# Shaping an antibody against a mycobacterial rhodanese domain

A tryptophan, set in a helix crowded with aromatic side chains, is the most distinctive residue of this site. The target is the rhodanese domain of a putative thiosulfate sulfurtransferase from Mycobacterium tuberculosis.

Target sequence: HAPKVVFVEVDEDTSAYDRDHIAGAIKLDWRTDLQDPVKRDFVDAQQFSKLLSERGIANEDTVILYGGNNNWFAAYAYWYFKLYGHEKVKLLDGGRKKWELDGRPLSS

Starting antibody Fv: VH: QVQLVQSGAEVKKPGSSVKVSCKASGGDFSGYLISWVRQAPGQGLEYLGWIIAFFGGEKYNEKFKGRVTITADKSTSTAYMELSSLRSEDTAVYYCARYNIFDEEDDSGFDYWGQGTMVTVSS VL: DVVMTQSPLSLPVTLGQPASISCRSSQSLSPHIVFISHYWFQQRPGQSPRRLIYKVSNLDSGVPDRFSGSGSGTDFTLKISRVEAEDVGVYYCMQKLGGLLTFGQGTKLEIK

Here is the predicted structure of the unmutated complex.
């Protein structure tokens, strides 16, 4: 298994992802994926690990997070990656908005 | 040049509460996770809980859940730890320590500790 | 609920001799994205704890190279190749899972 680069789009409202996204990007829903629905609190380390496994993100992969709202929700996810020890994680400079403004390709 | 400066020593009676402050300077407080650790006289280090300054999320050591409350005020770059229902065994030096999640290249956590705050619980 | 167990709890050493401190975790490091990170701290008399080793074996800035850390799974070791007078203090291993910190009991190093 070779390490890969994975784009991950993180938003509160993921309808933008559903219309189009960076090719191969994985969707993370800030409310339903990154919150404990029972406690209305952070997912814990085990919940986060399960989420990443379900989304096909391996420990050796490099994760590039991006999203709307000036990367606010992507930054929230970034804390989880760093907090729980997935250190190969970066924020896409300028988020989804800059990607679109620069005319870069999107996939559906 | 990061500094964590804690509030001064306190003497408390059993059953009361104490609130210790931890003021950060010399860095971007929004990138800090502040952890609280205590040390009873002659004893080892014991973890209490943490707070992420960026969005105020907190977690607690299960042993102290229900008695400890950790908060942060970004406008003053200060974290607080409050321990309620004090007992004599809560007598300890209480430390804050930071983890800077934005220092992604070298991955250094808990590199800066406060000077400690002695809390004495006695009648 | 992780328990960290240090051995020995008291370590008298002759100046210039090596010292070794063991730390065992009740929970092993995970190979997945959830890391259980391992640290060593030194607490000199009257001072706050100082980080020596992070991520099992990485020496913190300003820590002398006579200190080293090693280990994997549940077993971790701090070694001092030649003990000096300034090494007196208590040494703690610590496991980090997210923001949750679990310390060993401490090992008091003193000069015979």
């Amino acid at each position: 298994h070779a390490p890969k680069v994975v784009f991950v789009e993180v938003d509160e409202d993921t309808s933008a992802y559903d219309r189009d996204h960076i090719a191969g990007a994985i969707k993370l829903d800030w409310r339903t994926d990154l919150q404990d629905p029972v406690k209305r609190d952070f997912v814990d380390a085990q919940q986060f690990s399960k989420l990443l496994s379900e989304r096909g993100i391996a420990n050796e992969d490099t994760v590039i997070l991006y999203g709307g709202n000036n990367n606010w929700f992507a930054a929230y996810a970034y804390w989880y990656f760093k907090l729980y020890g997935h250190e190969k994680v970066k924020l896409l400079d300028g988020g989804r908005k800059k990607w679109e403004l620069d005319g870069r390709p999107l996939s559906s | 040049q990061v500094q964590l400066v804690q509030s001064g020593a306190e003497v408390k009676k059993p059953g009361s509460s104490v609130k210790v402050s931890c003021k950060a300077s010399g860095g971007d407080f929004s990138g800090y996770l502040i952890s609280w650790v205590r040390q009873a006289p002659g004893q080892g280090l014991e973890y209490l809980g943490w707070i992420i300054a960026f969005f105020g999320g907190e977690k607690y050591n299960e042993k102290f859940k229900g008695r400890v409350t950790i908060t942060a005020d970004k406008s003053t770059s200060t974290a607080y730890m409050e321990l309620s229902s004090l007992r004599s065994e809560d007598t300890a030096v209480y430390y804050c320590a930071r983890y800077n999640i934005f220092d992604e290249e070298d991955d250094s956590g808990f590199d800066y500790w406060g000077q400690g705050t002695m809390v004495t619980v006695s009648s | 609920d992780v328990v960290m167990t240090q051995s020995p709890l008291s370590l008298p050493v002759t100046l210039g001799q090596p010292a070794s401190i063991s730390c065992r975790s009740s929970q092993s490091l995970s190979p997945h994205i959830v890391f259980i990170s391992h640290y060593w701290f030194q607490q000199r008399p009257g001072q706050s704890p100082r980080r020596l080793i992070y991520k099992v074996s990485n020496l913190d800035s300003g820590v002398p190279d006579r200190f080293s850390g090693s280990g994997s799974g549940t077993d971790f070791t701090l070694k001092i190749s030649r003990v000096e007078a300034e090494d007196v203090g208590v040494y703690y291993c610590m496991q980090k899972l997210g923001g949750l910190l679990t310390f060993g009991q401490g090992t008091k190093l003193e000069i015979k």

That tryptophan is target Trp79. Numbering runs sequentially along each chain, not by an antibody scheme. All structures and binding changes here come from computation, not laboratory measurement. Each round mutates the template, the best design so far, in its binding loops (CDRs).

## Round 1: heavy-chain Tyr32Leu; light-chain Ile33Leu, Phe35Lys

Tyr32Leu in CDR-H1, with Ile33Leu and Phe35Lys in CDR-L1, is predicted to be deleterious. Two aromatic rings are removed, but neither design is placed reliably on the target, so contacts offer no explanation. The starting design remains the template.

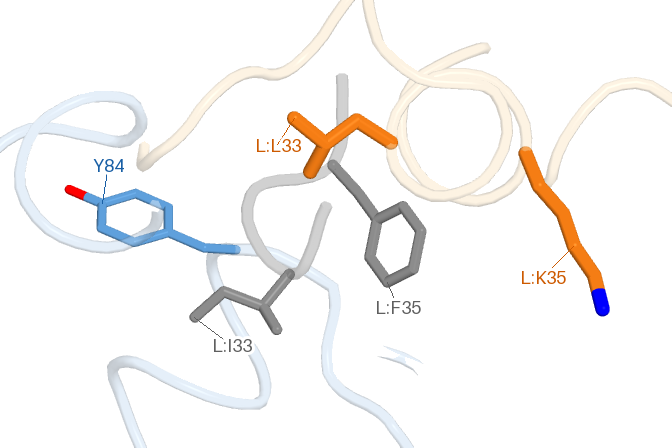
Light-chain Phe35Lys and Ile33Leu near target Tyr84, with the old binder overlaid on the new pose, old side chains gray, new ones orange and target residues blue. These views use one predicted model apiece and draw its polar contacts as dashes; a bond that most other predictions lack is treated as absent in the text.

## Round 2: heavy-chain Leu33Met, Ile52Leu

With Leu33Met in CDR-H1 and Ile52Leu in CDR-H2, the antibody is predicted to bind worse. Both mutations preserve hydrophobic character, and there is still no dependable complex to interpret. They are dropped.

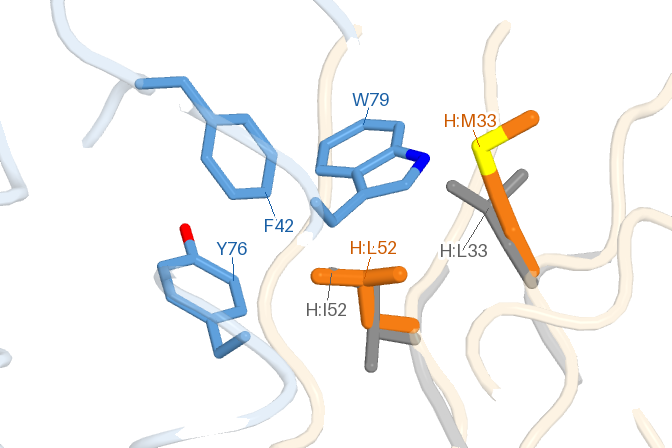
Heavy-chain Ile52Leu and Leu33Met near target Phe42, Tyr76 and Trp79, with the old binder overlaid on the new pose.

## Round 3: heavy-chain Glu104Ser; light-chain Ile33His

Pairing Glu104Ser in CDR-H3 with Ile33His in CDR-L1 is predicted to be beneficial, and both enter the template. A credible complex now emerges. The histidine rests against target Ser49, Leu52, Ser53 and Ala58, and hydrogen-bonds to Ser53, Asn59 and the Ile57 backbone, which an isoleucine side chain cannot do. Its own backbone bonds to target Asn59 and His86. The new serine has no stable contact, though removing a charge may also matter.

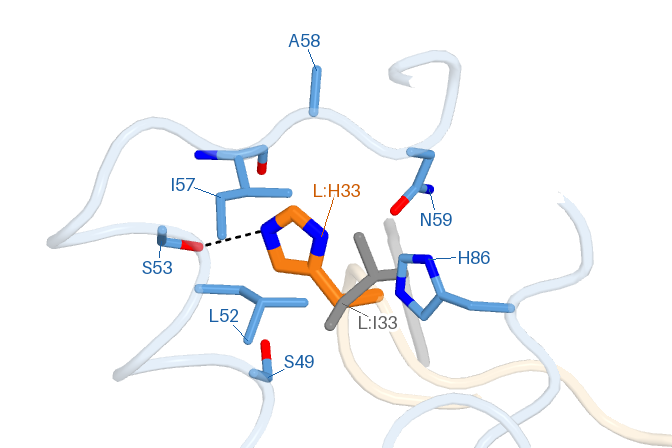
Light-chain Ile33His among target Ser49, Leu52, Ser53, Ile57 and Asn59.

## Round 4: heavy-chain Asp106Pro; light-chain Pro31Tyr, His32Pro

Asp106Pro in CDR-H3, plus Pro31Tyr and His32Pro in CDR-L1, gives a new template predicted to bind slightly better. Losing the aspartate plausibly relieves repulsion from target Glu87. The tyrosine keeps contact with target Ala45 and Gln46 and extends to Ser49, while light-chain Pro32 preserves a backbone hydrogen bond to that serine.

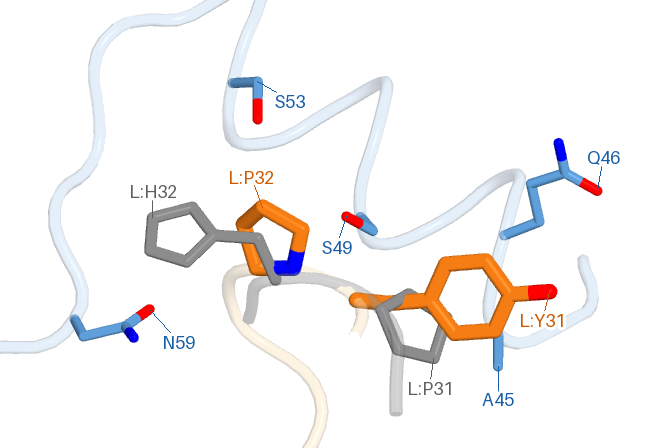
Light-chain Pro31Tyr and His32Pro beside target Ala45, Gln46 and Ser49.

## Round 5: light-chain His33Trp, Phe35Gln

The CDR-L1 mutations His33Trp and Phe35Gln are predicted to be deleterious and are discarded. Tryptophan packs broadly but forfeits histidine's hydrogen bonds to target Ser53 and Asn59. Glutamine retains the backbone bond to target Tyr84 but lacks phenylalanine's packing against Asn59 and His86. Either loss could be responsible.

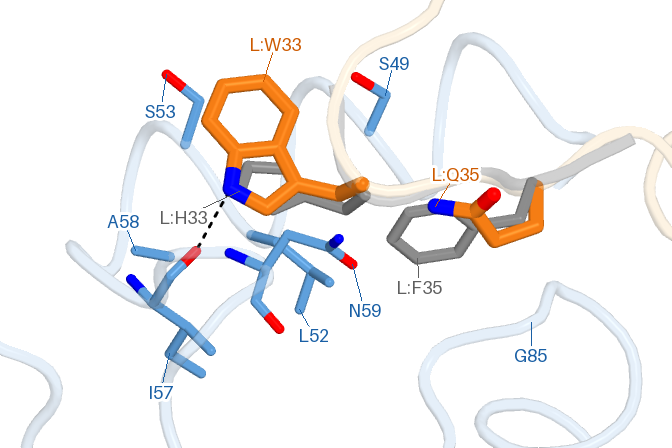
Light-chain His33Trp and Phe35Gln near target Ser53, Asn59 and Gly85.

## Round 6: heavy-chain Leu33Met; light-chain His33Leu, Lys96Arg

A design combining Leu33Met in CDR-H1, His33Leu in CDR-L1 and Lys96Arg in CDR-L3 is predicted to bind better and becomes the template. Methionine settles against target Leu83, which its predecessor only grazes. Light-chain Leu33 gives up side-chain hydrogen bonds but nestles against target Leu52, Ile57 and Ala58. Arginine, like lysine, bonds to the target Leu83 backbone. Closer nonpolar packing may explain the gain, though no mutation is isolated.

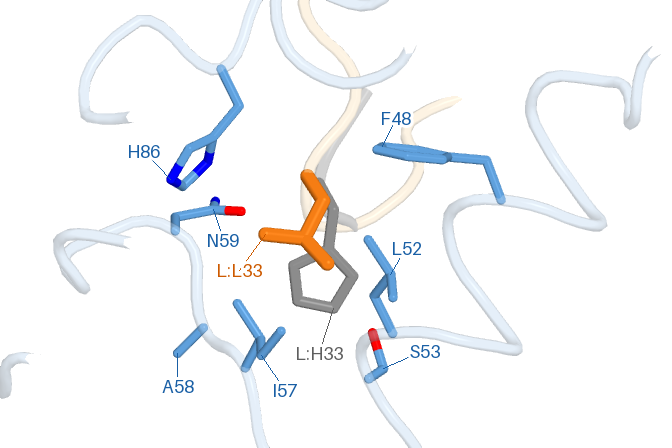
Light-chain His33Leu beside target Leu52, Ile57, Ala58 and Asn59.

## Round 7: heavy-chain Ile101Val; light-chain Tyr31His, Pro32His

Ile101Val in CDR-H3, with Tyr31His and Pro32His in CDR-L1, is predicted to be neutral, so the template stands. Valine matches isoleucine's contacts with target Trp79, Lys82 and Leu83. Light-chain His31 loses the packing against target Ala45 and Gln46, while light-chain His32 adds packing and hydrogen bonds around target Ile57 and Asn59. These effects may cancel.

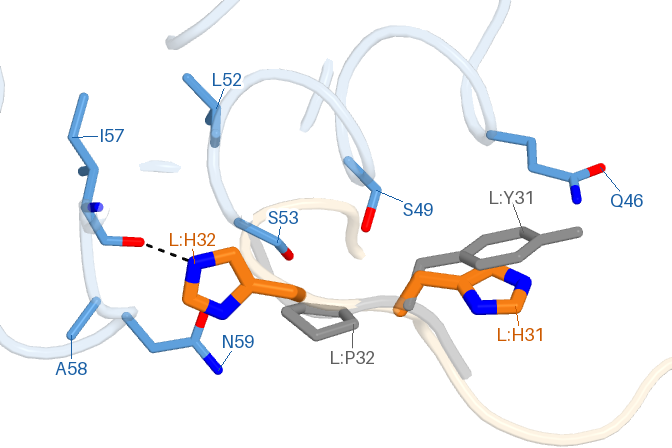
Light-chain Pro32His and Tyr31His near target Gln46, Ser49, Ile57 and Asn59.

## Round 8: heavy-chain Ile52Leu, Phe54Met

Changing CDR-H2 by Ile52Leu and Phe54Met is predicted to be slightly beneficial, and both are kept. Leucine lies against target Trp79 as isoleucine does, and methionine skims target Ala75 where phenylalanine skims Trp72. Heavy-chain Phe55 and Ile101 actually lose some packing, so the contacts do not explain the improvement.

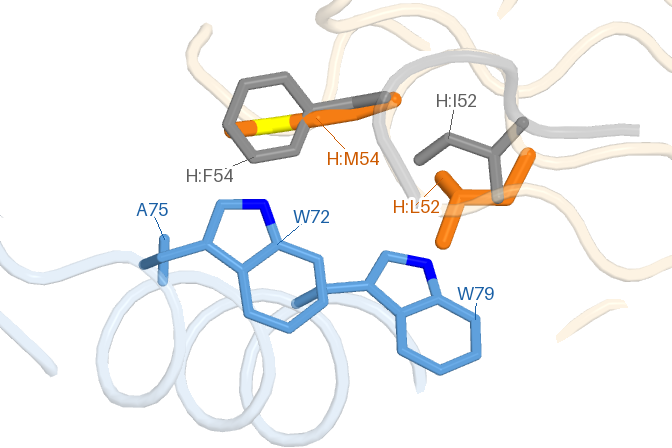
Heavy-chain Ile52Leu and Phe54Met near target Trp72, Ala75 and Trp79.

## Round 9: heavy-chain Lys59Tyr, Ile101Val

With Lys59Tyr in CDR-H2 and Ile101Val in CDR-H3, the design is predicted to bind worse and is set aside. Tyrosine trades lysine's salt bridge with target Asp41 for packing against Phe42, while valine maintains contact with target Trp79. The lost charge pair is a plausible cause, although the mutations are not separated.

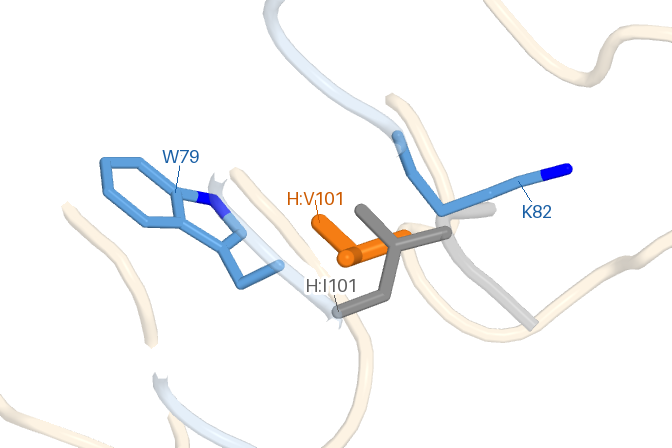
Heavy-chain Ile101Val beside target Trp79 and Lys82.

## Round 10: heavy-chain Ile101Val; light-chain Phe35Lys

Together, Ile101Val in CDR-H3 and Phe35Lys in CDR-L1 are predicted to be neutral, leaving the template unchanged. Valine reaches target Tyr78 and Lys82 as well as Trp79. Lysine exchanges packing against target Asn59 and His86 for a salt bridge to Glu87, perhaps an even trade. The backbone bond to target Tyr84 persists.

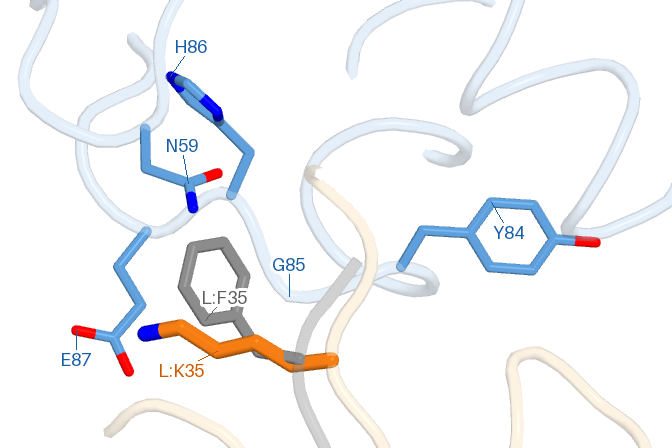
Light-chain Phe35Lys among target Asn59, Tyr84, His86 and Glu87.

## Round 11: heavy-chain Leu52Phe, Ile101Val

Leu52Phe in CDR-H2 and Ile101Val in CDR-H3 yield a design predicted to bind about as well as the template, which stays. Phenylalanine, like leucine, meets target Trp79, and valine again adds Tyr78 and Lys82. Heavy-chain Trp50, however, loses contact with target Phe42, possibly offsetting the gains.

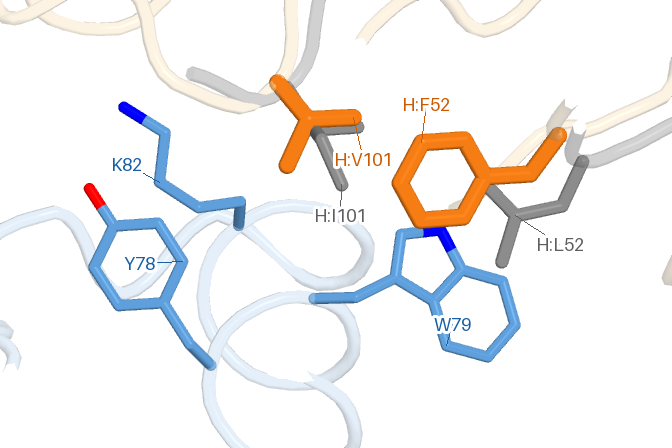
Heavy-chain Ile101Val and Leu52Phe around target Tyr78, Trp79 and Lys82.

## Round 12: heavy-chain Tyr99Trp, Asp103Ser

The CDR-H3 pair Tyr99Trp and Asp103Ser is predicted to be beneficial and is carried forward. Tyrosine only brushes target Lys82 and Glu87, whereas tryptophan packs against Lys82 and Leu83. Its larger ring probably suits the leucine and the lysine's hydrocarbon stem. Serine, like aspartate, sits at the fringe of target Lys82, but may still contribute.

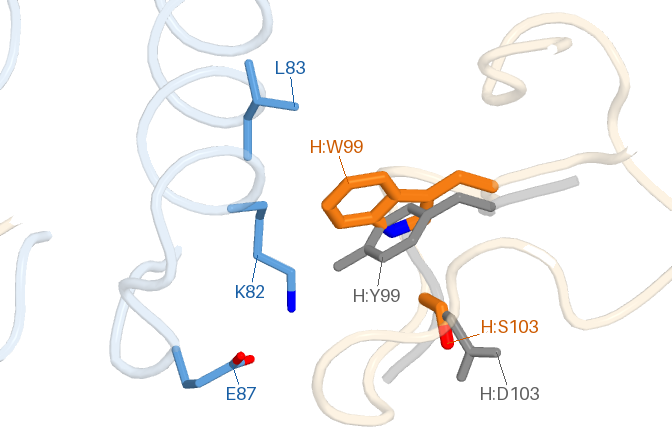
Heavy-chain Tyr99Trp and Asp103Ser near target Lys82, Leu83 and Glu87.

## Round 13: heavy-chain Gly57Leu, Ile101Val; light-chain Phe35Lys

With Gly57Leu in CDR-H2, Ile101Val in CDR-H3 and Phe35Lys in CDR-L1, the antibody is predicted to bind better, and all three join the template. Glycine hardly reaches target Phe42, while leucine spans the aromatic patch of Phe42, Tyr76 and Trp79. Valine adds target Lys82, and lysine retains Tyr84 and Gly85 but gives up Asn59 and His86. Since those two mutations are predicted to be neutral in round 10, leucine is the likeliest contributor, although the template has since changed.

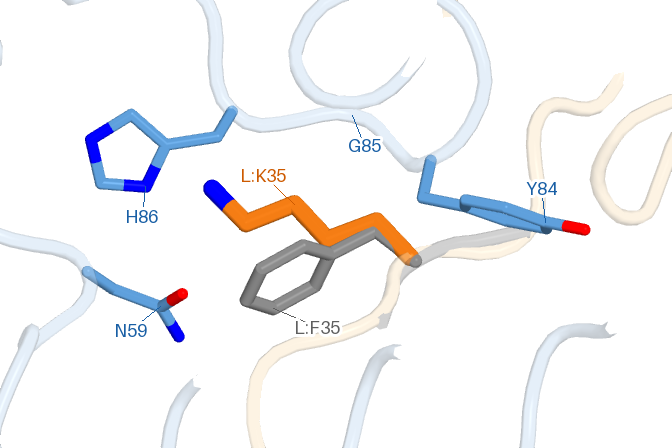
Light-chain Phe35Lys beside target Asn59, Tyr84, Gly85 and His86.

## Round 14: heavy-chain Leu52Phe; light-chain Leu33Asn

Combining Leu52Phe in CDR-H2 with Leu33Asn in CDR-L1 is predicted to be neutral, and neither is adopted. Phenylalanine again preserves the target Trp79 contact. Asparagine leaves target Leu52 and Ser53 but stays against Ala58 and hydrogen-bonds to the Asn59 backbone, so a polar contact may compensate for lost packing.

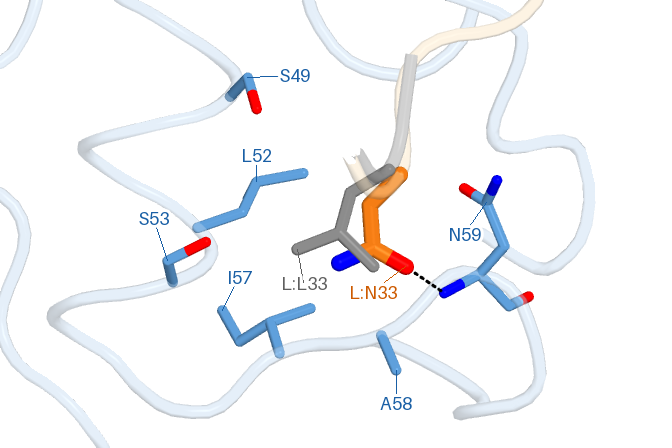
Light-chain Leu33Asn near target Leu52, Ser53, Ala58 and Asn59.

## Round 15: light-chain Pro32Glu, Leu33Asn

The design carrying Pro32Glu and Leu33Asn in CDR-L1 is predicted to bind far worse and is rejected. In the template, these positions bond to target Ser49 and cover Leu52, Ser53 and Ala58. The variant cannot be placed reliably at all. Removing both a rigid proline and its hydrophobic neighbor may loosen the loop, but there are no trustworthy contacts to confirm this.

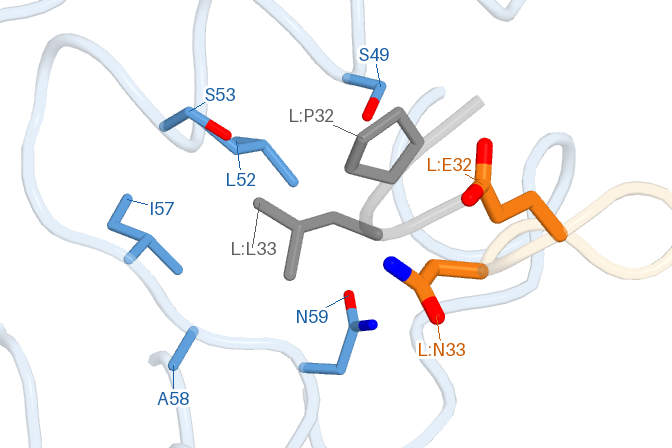
Light-chain Leu33Asn and Pro32Glu with target Ser49, Leu52, Ser53 and Ala58.

## Round 16: heavy-chain Glu58Asp; light-chain Pro32Glu, Leu59Arg

Glu58Asp in CDR-H2, Pro32Glu in CDR-L1 and Leu59Arg in CDR-L2 are together predicted to be neutral, and the template holds. The first and last positions have little or no target contact either way. The backbone of light-chain Glu32 bonds to target Asn59, while light-chain Leu33 takes over the bond to target Ser49. Glutamate thus seems tolerable while the neighboring leucine remains.

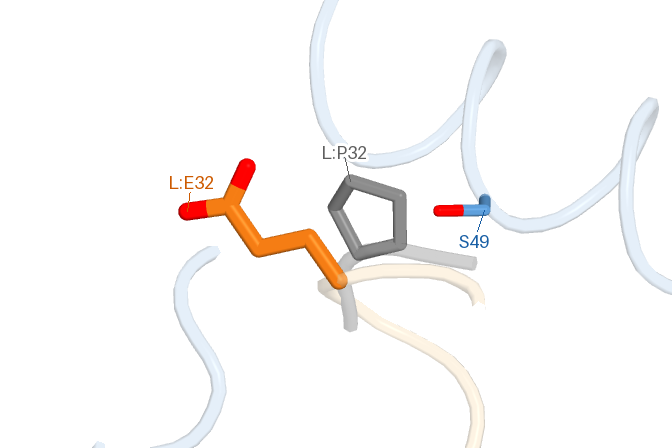
Light-chain Pro32Glu near target Ser49.

## Round 17: heavy-chain Met33Leu; light-chain Tyr31Val, Pro32His

Met33Leu in CDR-H1, alongside Tyr31Val and Pro32His in CDR-L1, is predicted to be deleterious, and none is kept. The light-chain replacements preserve contacts with target Ala45, Gln46 and Ser49. Leucine, however, loses methionine's contacts with target Trp79 and Leu83, suggesting that the longer, unbranched side chain reaches this surface better.

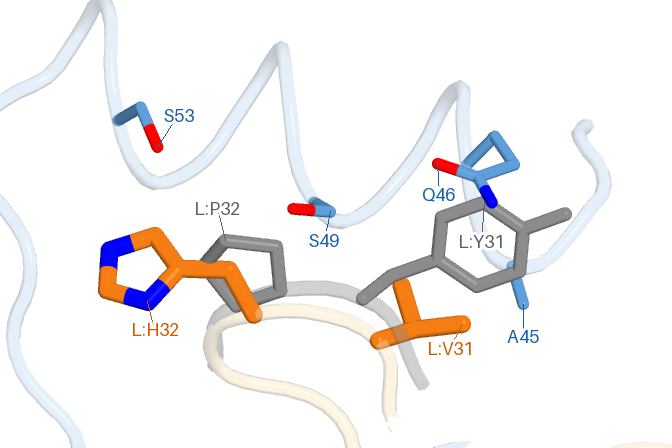
Light-chain Tyr31Val and Pro32His beside target Ala45, Gln46 and Ser49.

## The final design

The template from round 13 is the best overall. It forms a confidently modelled interface and is predicted to bind far better than the starting antibody.

Final sequence: VH: QVQLVQSGAEVKKPGSSVKVSCKASGGDFSGYMISWVRQAPGQGLEYLGWILAMFGLEKYNEKFKGRVTITADKSTSTAYMELSSLRSEDTAVYYCARWNVFSSEPDSGFDYWGQGTMVTVSS VL: DVVMTQSPLSLPVTLGQPASISCRSSQSLSYPLVKISHYWFQQRPGQSPRRLIYKVSNLDSGVPDRFSGSGSGTDFTLKISRVEAEDVGVYYCMQRLGGLLTFGQGTKLEIK

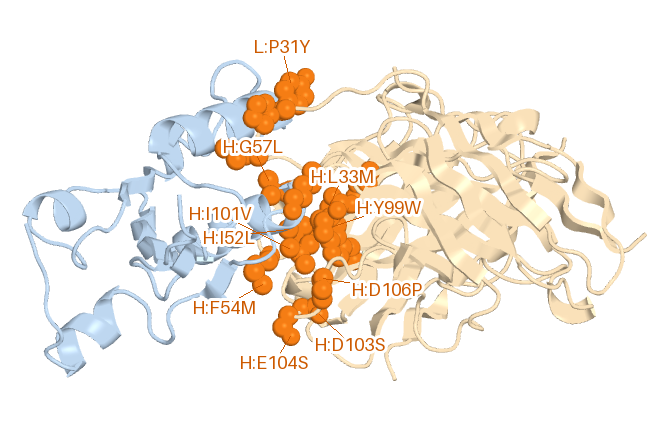
The whole final complex, with the target pale blue, the binder pale orange and side chains that differ from the start as orange spheres.

## What this target wants from a binder

The predictions favor hydrophobic cover around target Trp79. Heavy-chain Met33, Trp50, Leu52, Phe55, Leu57 and Val101 all meet this residue, with Leu57 also reaching target Phe42 and Tyr76. Along the same helix, large aromatics fit: heavy-chain Trp99 against target Lys82 and Leu83, and heavy-chain Phe102 against target Ala75 and Tyr78. Extra bulk at heavy-chain position 52 brings no evident benefit.

On the light chain, they favor backbone hydrogen bonds supported by modest packing. Light-chain Pro32 bonds to target Ser49, and light-chain position 35 pairs with the target Tyr84 backbone whether it holds phenylalanine, glutamine or lysine. Leucine suits light-chain position 33, beside target Leu52 and Ala58, and a long basic side chain at light-chain position 96 reaches the target Leu83 backbone.

The predictions argue most strongly against placing glutamate and asparagine together at light-chain positions 32 and 33. They also disfavor light-chain Trp33 with Gln35 and, less certainly, tyrosine in place of heavy-chain Lys59 or a return to leucine at heavy-chain position 33. These preferences depend on context: heavy-chain Met33 and Leu52 are predicted to be deleterious as a pair in the starting antibody, yet both belong to the final design.